Q: The target is a thioredoxin from Robertkochia, possibly a single domain of the protein, and the binder is a 67-residue minibinder.

Target sequence: MNSVEGILFSGKNCGICTALKPKLSEVMNTYPGIDYRVVIAEEDPALAASHTVFNVPVLLILAEGREFRRYHGAFSLNEVKNDIDRLLSLMGD

Starting binder: NEADEILLKLLDFLKSAEQNGQDLSNGAYIFVLILRELLKSGVSEELAEIGKKALKKKFPKEYEEVF

Modelled complex:
């Protein structure tokens, strides 16, 4: 069906990433159709490079393999939820 | 080539972050590790040298640990 992915690029020794991770997981769990994963950028630099992710944290929302939204630093989870809701509406939920 | 394009974007990101006073300390190893991946992917020799010089100057500790 429709392909929506979430990728959180996290890092070693990243306090913002540590605080963000459980909160973002809760948000993503409310969207069971989204394939969500966390990637430690130092452990997969090739993937980070391919998405031009040069700092952490970065959340990517992909629709059908294409970047829909990118969030960096201490971003708003309400903004993420609103953007996902809009994306799913555009894809005909 | 795709590796060249990514390295140019990395260098642009570093330049922009420097101009804006952005703290990049949390990403220092990520930059150096990405450079290593790009070198393996066949980035042009000219860009490779530019990237190495830039990252060695900005993140000397991390660069030395990776290279």
């Amino acid at each position: 069906m429709n392909s929506v992915e979430g990728i959180l690029f996290s890092g070693k020794n990243c306090g913002i990433c540590t605080a963000l991770k459980p909160k973002l997981s809760e948000v993503m769990n409310t969207y069971p159709g989204i394939d969500y994963r966390v990637v430690i950028a130092e452990e997969d630099p090739a993937l980070a490079a391919s998405h031009t992710v040069f700092n952490v944290p970065v959340l990517l929302i992909l629709a059908e393999g294409r970047e829909f939204r990118r969030y960096h630093g201490a971003f708003s989870l309400n903004e993420v939820k609103n953007d996902i809701d809009r994306l799913l509406s555009l894809m005909g939920d | 080539n795709e590796a060249d394009e990514i390295l140019l974007k990395l260098l642009d990101f570093l330049k922009s972050a420097e101009q804006n006073g952005q703290d990049l300390s949390n990403g220092a190893y990520i930059f150096v590790l990405i450079l290593r991946e790009l070198l393996k992917s066949g980035v042009s020799e000219e860009l490779a040298e530019i990237g190495k010089k830039a990252l060695k100057k900005k993140f000397p500790k991390e660069y030395e640990e990776v290279f």

Where does the binder sit?

A: Against a helical stretch of the target, including A41, E42, P45, A46, A48 and A49, and the following loop, including F54, N55 and V56. The binder's first helix meets target F54 through I6, K9, L10 and F13. Its second helix uses I30, F31, L33, I34 and E37 to span the helical stretch and loop. These structures and all effects on binding are a model's presumably reasonable guesses, not measurements.

Q: Each step alters the incumbent, the best binder so far. What does G27N do?

A: It is predicted to bind more tightly and becomes the incumbent. The loop glycine only grazes target F54 and N55, whereas asparagine hydrogen-bonds to N55. Supplying a partner for that amide probably outweighs the loss of binder I34's contact with target A48.

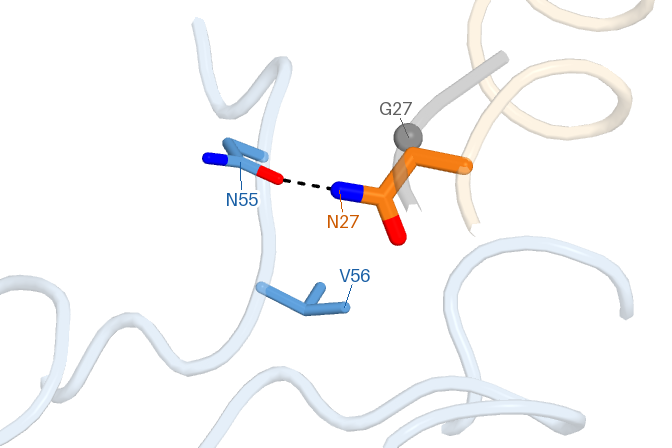
G27N beside target N55 and V56, with the old side chain gray, the new one orange and target residues blue. Here and below, any dashes link polar atoms that lie close in one sampled model; some don't hold up in repeat predictions, and the text doesn't count them.

Q: And E2R/F13Y/S41Q?

A: Predicted binding tightens again, and all three carry forward. In the first helix, R2 hydrogen-bonds to the backbone of target S50, where glutamate had no lasting contact. Y13 keeps the ring against target F54 and N55 and adds a hydrogen bond to N55, which binder N27 now also packs against. Binder position 41 stays out of contact. Either new bond could explain the gain.

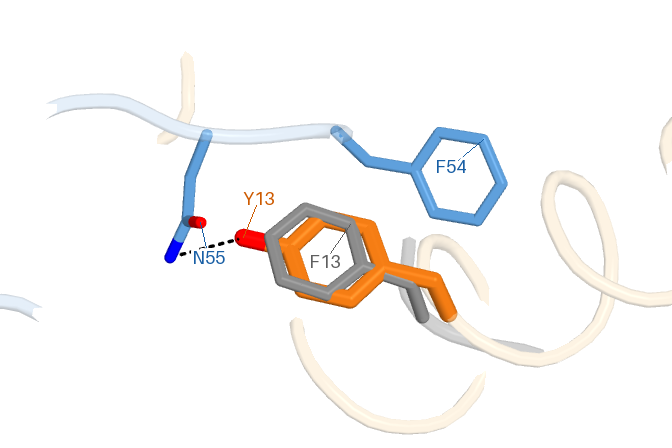
F13Y with target F54 and N55.

Q: What about L10Q/L33D/Q41Y?

A: This variant is predicted to bind far more weakly. Q10 still touches target F54, and Y41 makes no stable contact. D33 retains target P45 but loses the leucine's contact with target E42. Placing a carboxylate near that glutamate may be costly, though this step cannot separate the substitutions.

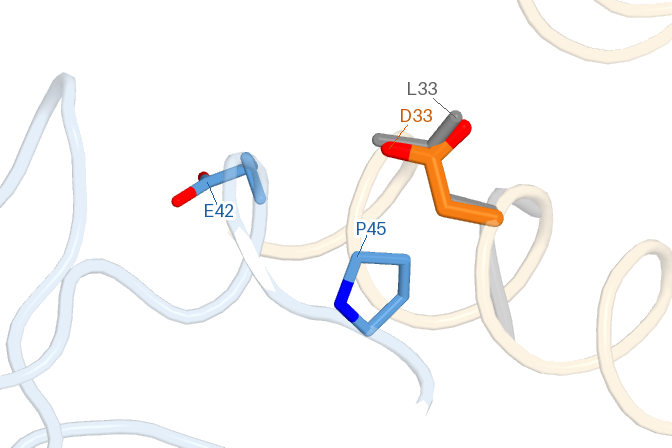
L33D with target E42 and P45.

Q: How does K9E/N26Y/I30Y fare?

A: It is expected to bind much more weakly, with no reliable placement on the target. In the incumbent, K9 lies against target F54, loop residue N26 hydrogen-bonds to target N13, and I30 fits against target A41, E42 and V56. Tyrosine may be too bulky for that last spot, but there are no trustworthy new contacts to check.

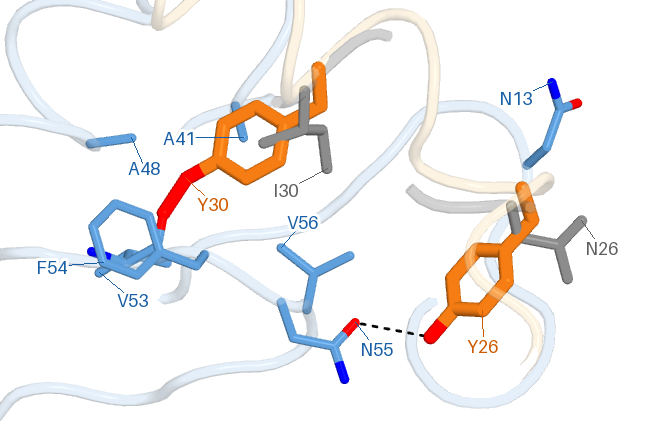
I30Y and N26Y, with target residues including N13, A41, F54 and V56.

Q: What does L10Q do alone?

A: Predicted binding is about the same, so the incumbent stays. Glutamine lies against target F54 as leucine does, and binder I34 regains target A48. The earlier large loss therefore points toward L33D, Q41Y or the combination.

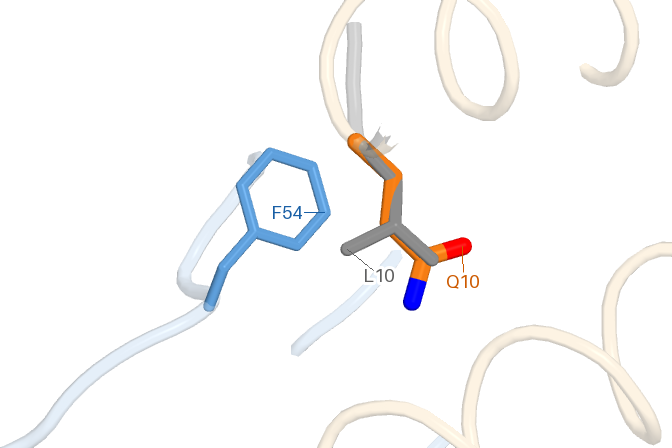
L10Q with target F54.

Q: And F31M/L33N/E37K, all in the second helix?

A: The prediction is weaker binding. M31 keeps target F54 and K37 keeps target A46, but N33 holds only P45, losing E42. Binder N26 loses its hydrogen bond, while N27 gains one to the backbone of target V56. Since asparagine is neutral, a short polar side chain at 33 may be a drawback even without charge repulsion.

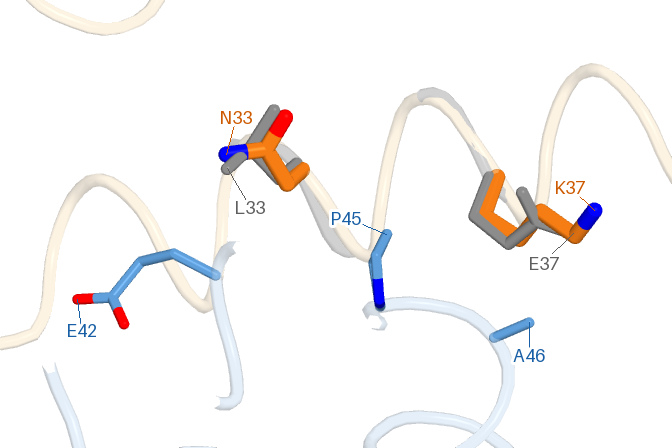
L33N and E37K with target E42, P45 and A46.

Q: What happens with I30Y/F31E/I34K?

A: Binding is predicted to be far weaker, and no dependable complex emerges. The original side chains form a hydrophobic face: I30 against target A41, E42 and V56, F31 against F54, and I34 against P45, A49 and F54. Added bulk and charge plausibly disrupt it, since burying a charge means stripping away its water.

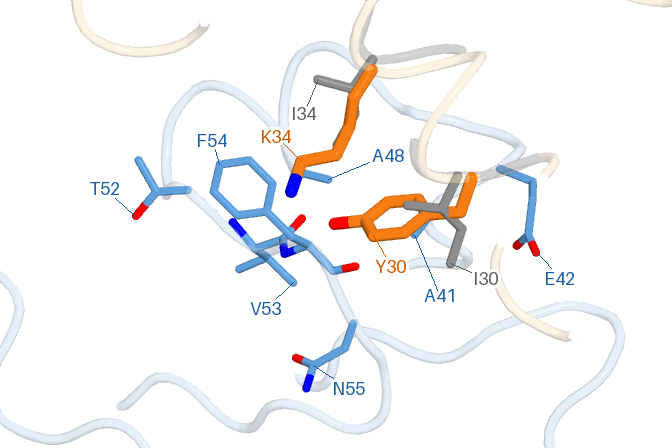
I30Y and I34K laid onto the earlier design's pose, with target residues including A41, E42 and F54.

Q: And Y13H/I34L/E37Y?

A: It too is predicted to bind much more weakly. H13 keeps target F54 but loses N55, hydrogen bond included. Binder N26 loses target N13, and L33 loses target P45. Meanwhile L34 adds target A48, and Y37 spreads from target A46 onto P45 and A49. That broader coverage does not compensate, perhaps because it displaces neighboring contacts.

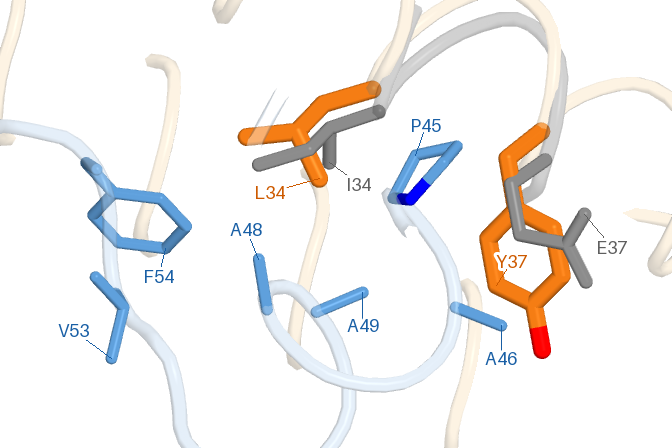
I34L and E37Y with target P45, A46, A48, A49 and F54.

Q: What comes of K9T/I30K/I34Y?

A: Far weaker predicted binding, with the binder's position left uncertain. Threonine shortens the side chain lying along target F54, while a charged chain and a large ring replace the second helix's isoleucines. Those probably suit the target's compact alanine, proline and valine surfaces poorly, though no single culprit can be named.

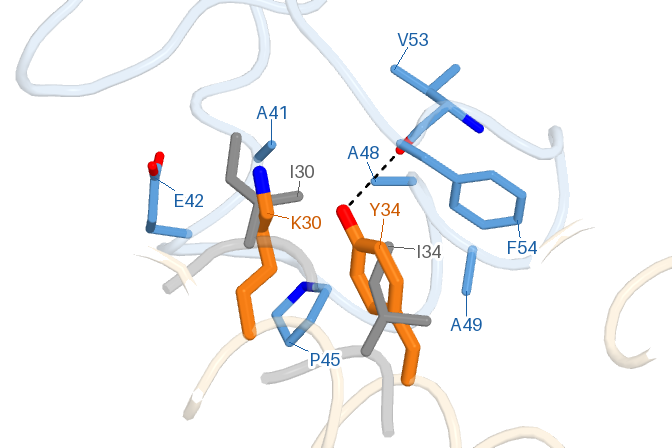
I34Y and I30K, with target residues including A41, E42, P45, A49 and F54.

Q: How about L10A/F31E?

A: The pair is predicted to bind more weakly. Both positions still touch target F54, but binder I34 loses target P45. Alanine offers less surface and glutamate brings charge beside the ring, so F54 is probably less well sheltered.

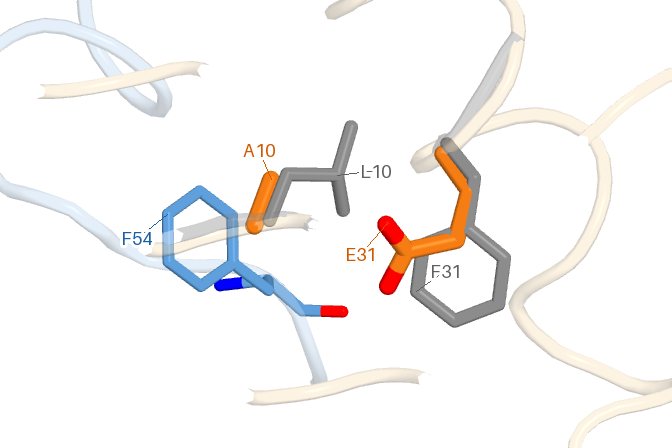
L10A and F31E with target F54.

Q: What does L33I do?

A: Even this conservative substitution is expected to weaken binding. I33 still meets target E42 and P45, yet binder I34 loses target P45 and A49, and N26 loses its hydrogen bond. Isoleucine branches closer to the backbone than leucine and may shift how the helix sits. Shape seems to matter here as well as hydrophobicity.

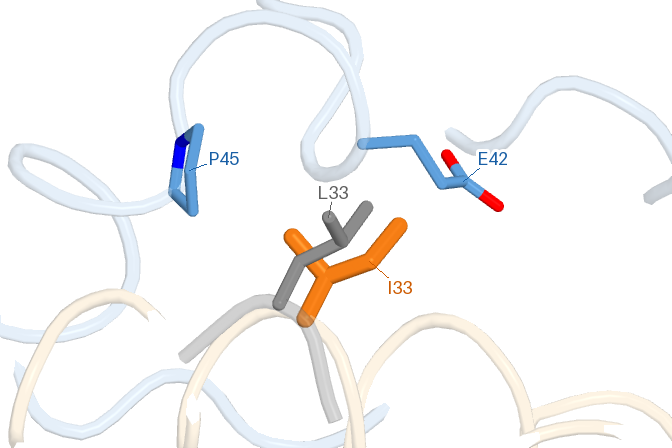
L33I with target E42 and P45.

Q: And I6F/L38K?

A: The model predicts much weaker binding and cannot place the binder with confidence. In the incumbent, I6 rests on target A49 and F54, and L38 just brushes A49. A rigid ring could crowd that corner, or lysine could disturb its nonpolar packing.

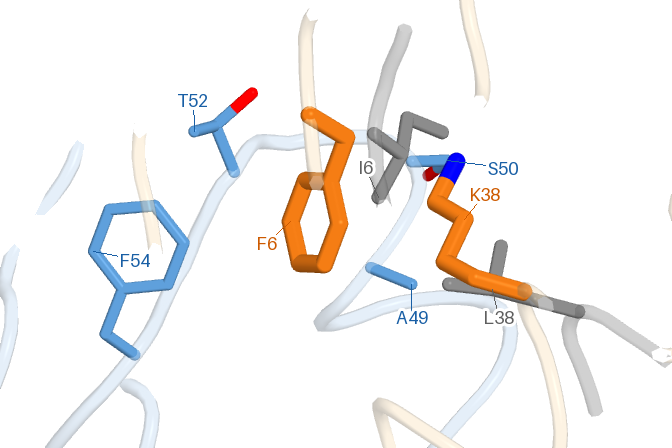
I6F and L38K with target A49, S50, T52 and F54.

Q: What is the effect of L10I/I34V?

A: This design is predicted to bind more weakly. I10 keeps target F54, but the shorter V34 reaches only A49, giving up P45 and F54. Binder I6 and K9 also lose their target contacts. Binder I30 gains F54 and N27 bonds to target V56's backbone, suggesting that the binder shifts toward the target loop at the first helix's expense.

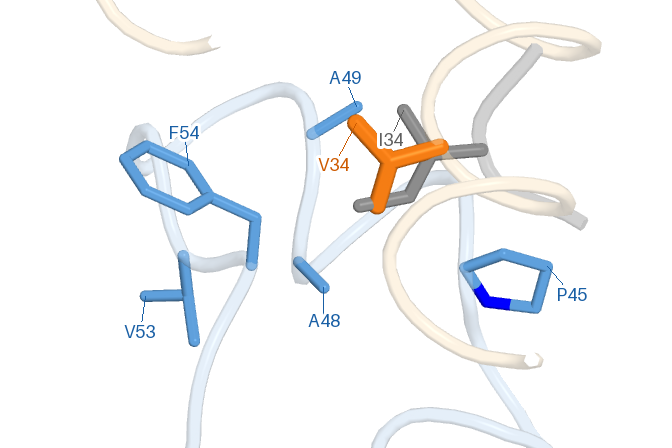
I34V with target P45, A48, A49, V53 and F54.

Q: And F31Y/E37I/L38I?

A: Weaker binding is again the prediction. Y31 stays on target F54, I37 adds target P45 to A46, and I38 slips away from target A49. Binder I34 loses P45, and N27 no longer packs against target N55. The branched I37 may gain its contact at a neighbor's expense.

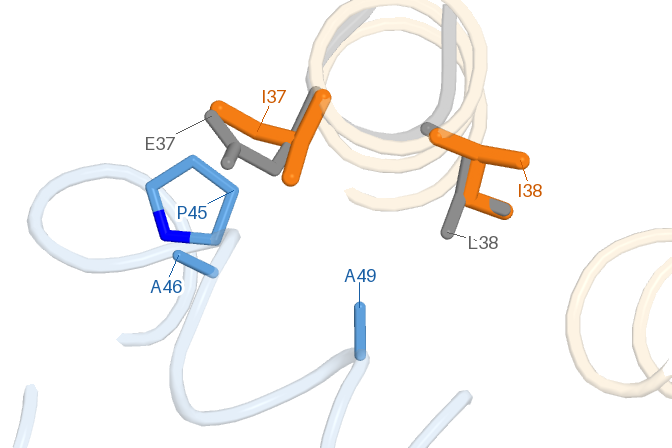
E37I and L38I with target P45, A46 and A49.

Q: What about I6F/I30N/F31L?

A: It is predicted to bind far more weakly, and no credible arrangement is found. Asparagine puts a polar group where I30 meets target A41, E42 and V56, while the other substitutions reshape the packing around target F54. Both I6F and replacement of I30 have accompanied this outcome before, so it says little about F31L.

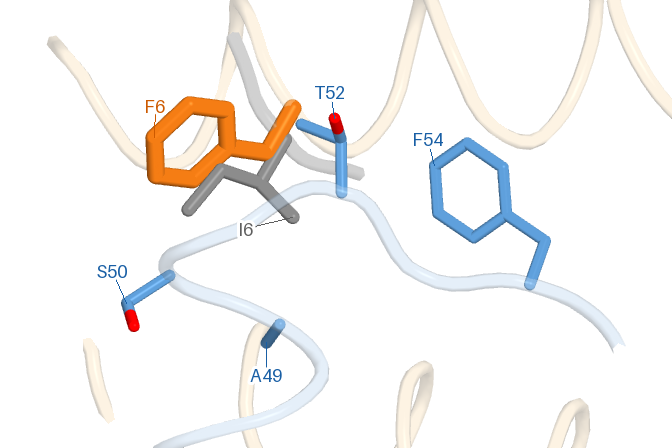
I6F with target A49, S50, T52 and F54.

Q: What does N26Q do?

A: Expected binding is essentially unchanged, and the incumbent remains. The longer amide loses the hydrogen bond to target N13 and only skims that residue. That bond apparently contributes little, making it an unlikely explanation for earlier losses.

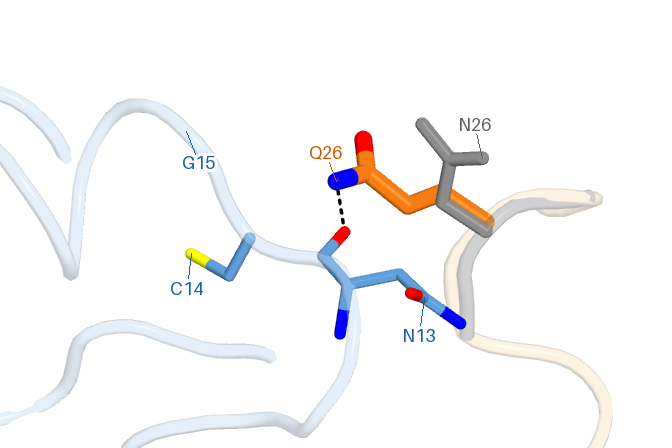
N26Q with target N13, C14 and G15.

Q: And R2E/F31Y/Q41M?

A: These are predicted to weaken binding. E2 cannot donate arginine's hydrogen bond to target S50's backbone, and M41 makes no lasting contact. Y31 keeps target F54 and adds a bond to its backbone, but binder N27's packing on target N55 and I34's on target P45 disappear, as in the other F31Y variant. Either that disturbance or losing arginine could be responsible.

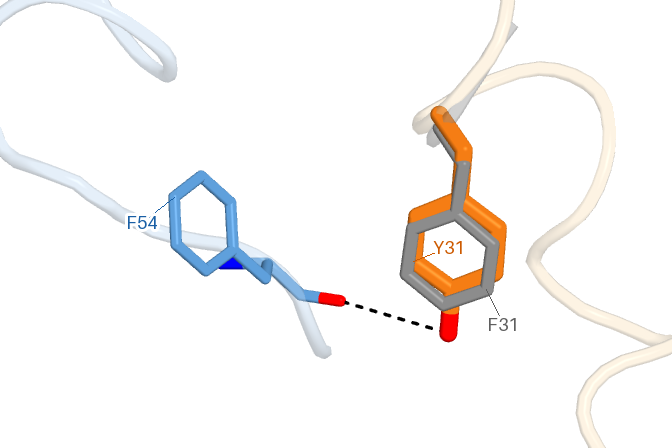
F31Y with target F54.

Q: What about F31L/E37A?

A: This pair is predicted to bind more tightly and becomes the incumbent. L31 keeps target F54, and A37 touches target P45 as well as A46. Binder N27 gains a hydrogen bond to F54's backbone and L38 settles against target A49, although I6 leaves F54 and N26 loses its bond. Smaller side chains may let the second helix sit closer, but neither substitution is tested alone.

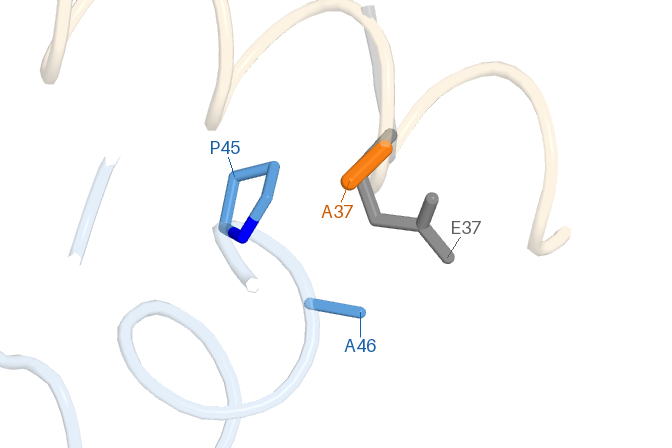
E37A with target P45 and A46.

Q: Which design is best overall?

A: That one, carrying E2R/F13Y/N27's founding substitution G27N, together with F31L/E37A/S41Q. It is predicted to bind far more tightly than the start, with a confidently modelled interface.

Final binder: NRADEILLKLLDYLKSAEQNGQDLSNNAYILVLILRALLKQGVSEELAEIGKKALKKKFPKEYEEVF

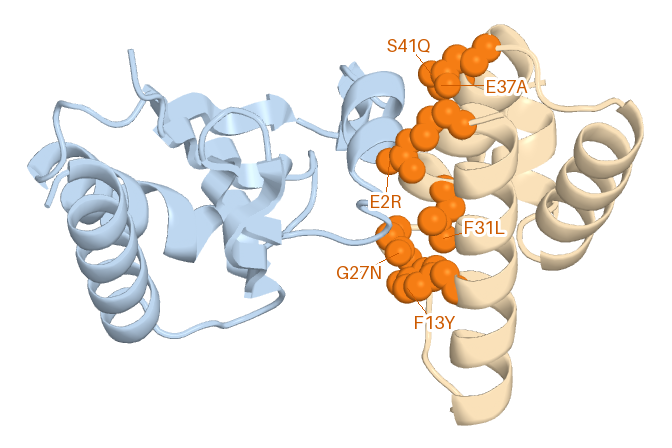
The final complex, with the target pale blue, the binder pale orange and side chains differing from the start as orange spheres.

Q: What does this target want from a binder?

A: The predictions favor a largely nonpolar cradle for target F54, formed by binder K9's chain, L10, Y13, L31 and I34, with I6 nearby on target A49 and T52. Position 10 also tolerates glutamine. Along the target's helical stretch, they favor isoleucine at binder positions 30 and 34, leucine at 33 and 38, and a small alanine at 37. Among these, only position 33 is tested alone.

Around that core, they favor hydrogen-bonding side chains: binder N27 for target N55 and the F54 backbone, and, less certainly, R2 for the S50 backbone. Binder Y13's bond to N55 and N26's to target N13 are absent from the final complex and appear dispensable.

The predictions argue against isoleucine at 33 and, from combined substitutions, against short polar residues there, bulky or polar replacements at 30, resizing or charging 34, glutamate or tyrosine at 31, and phenylalanine at 6.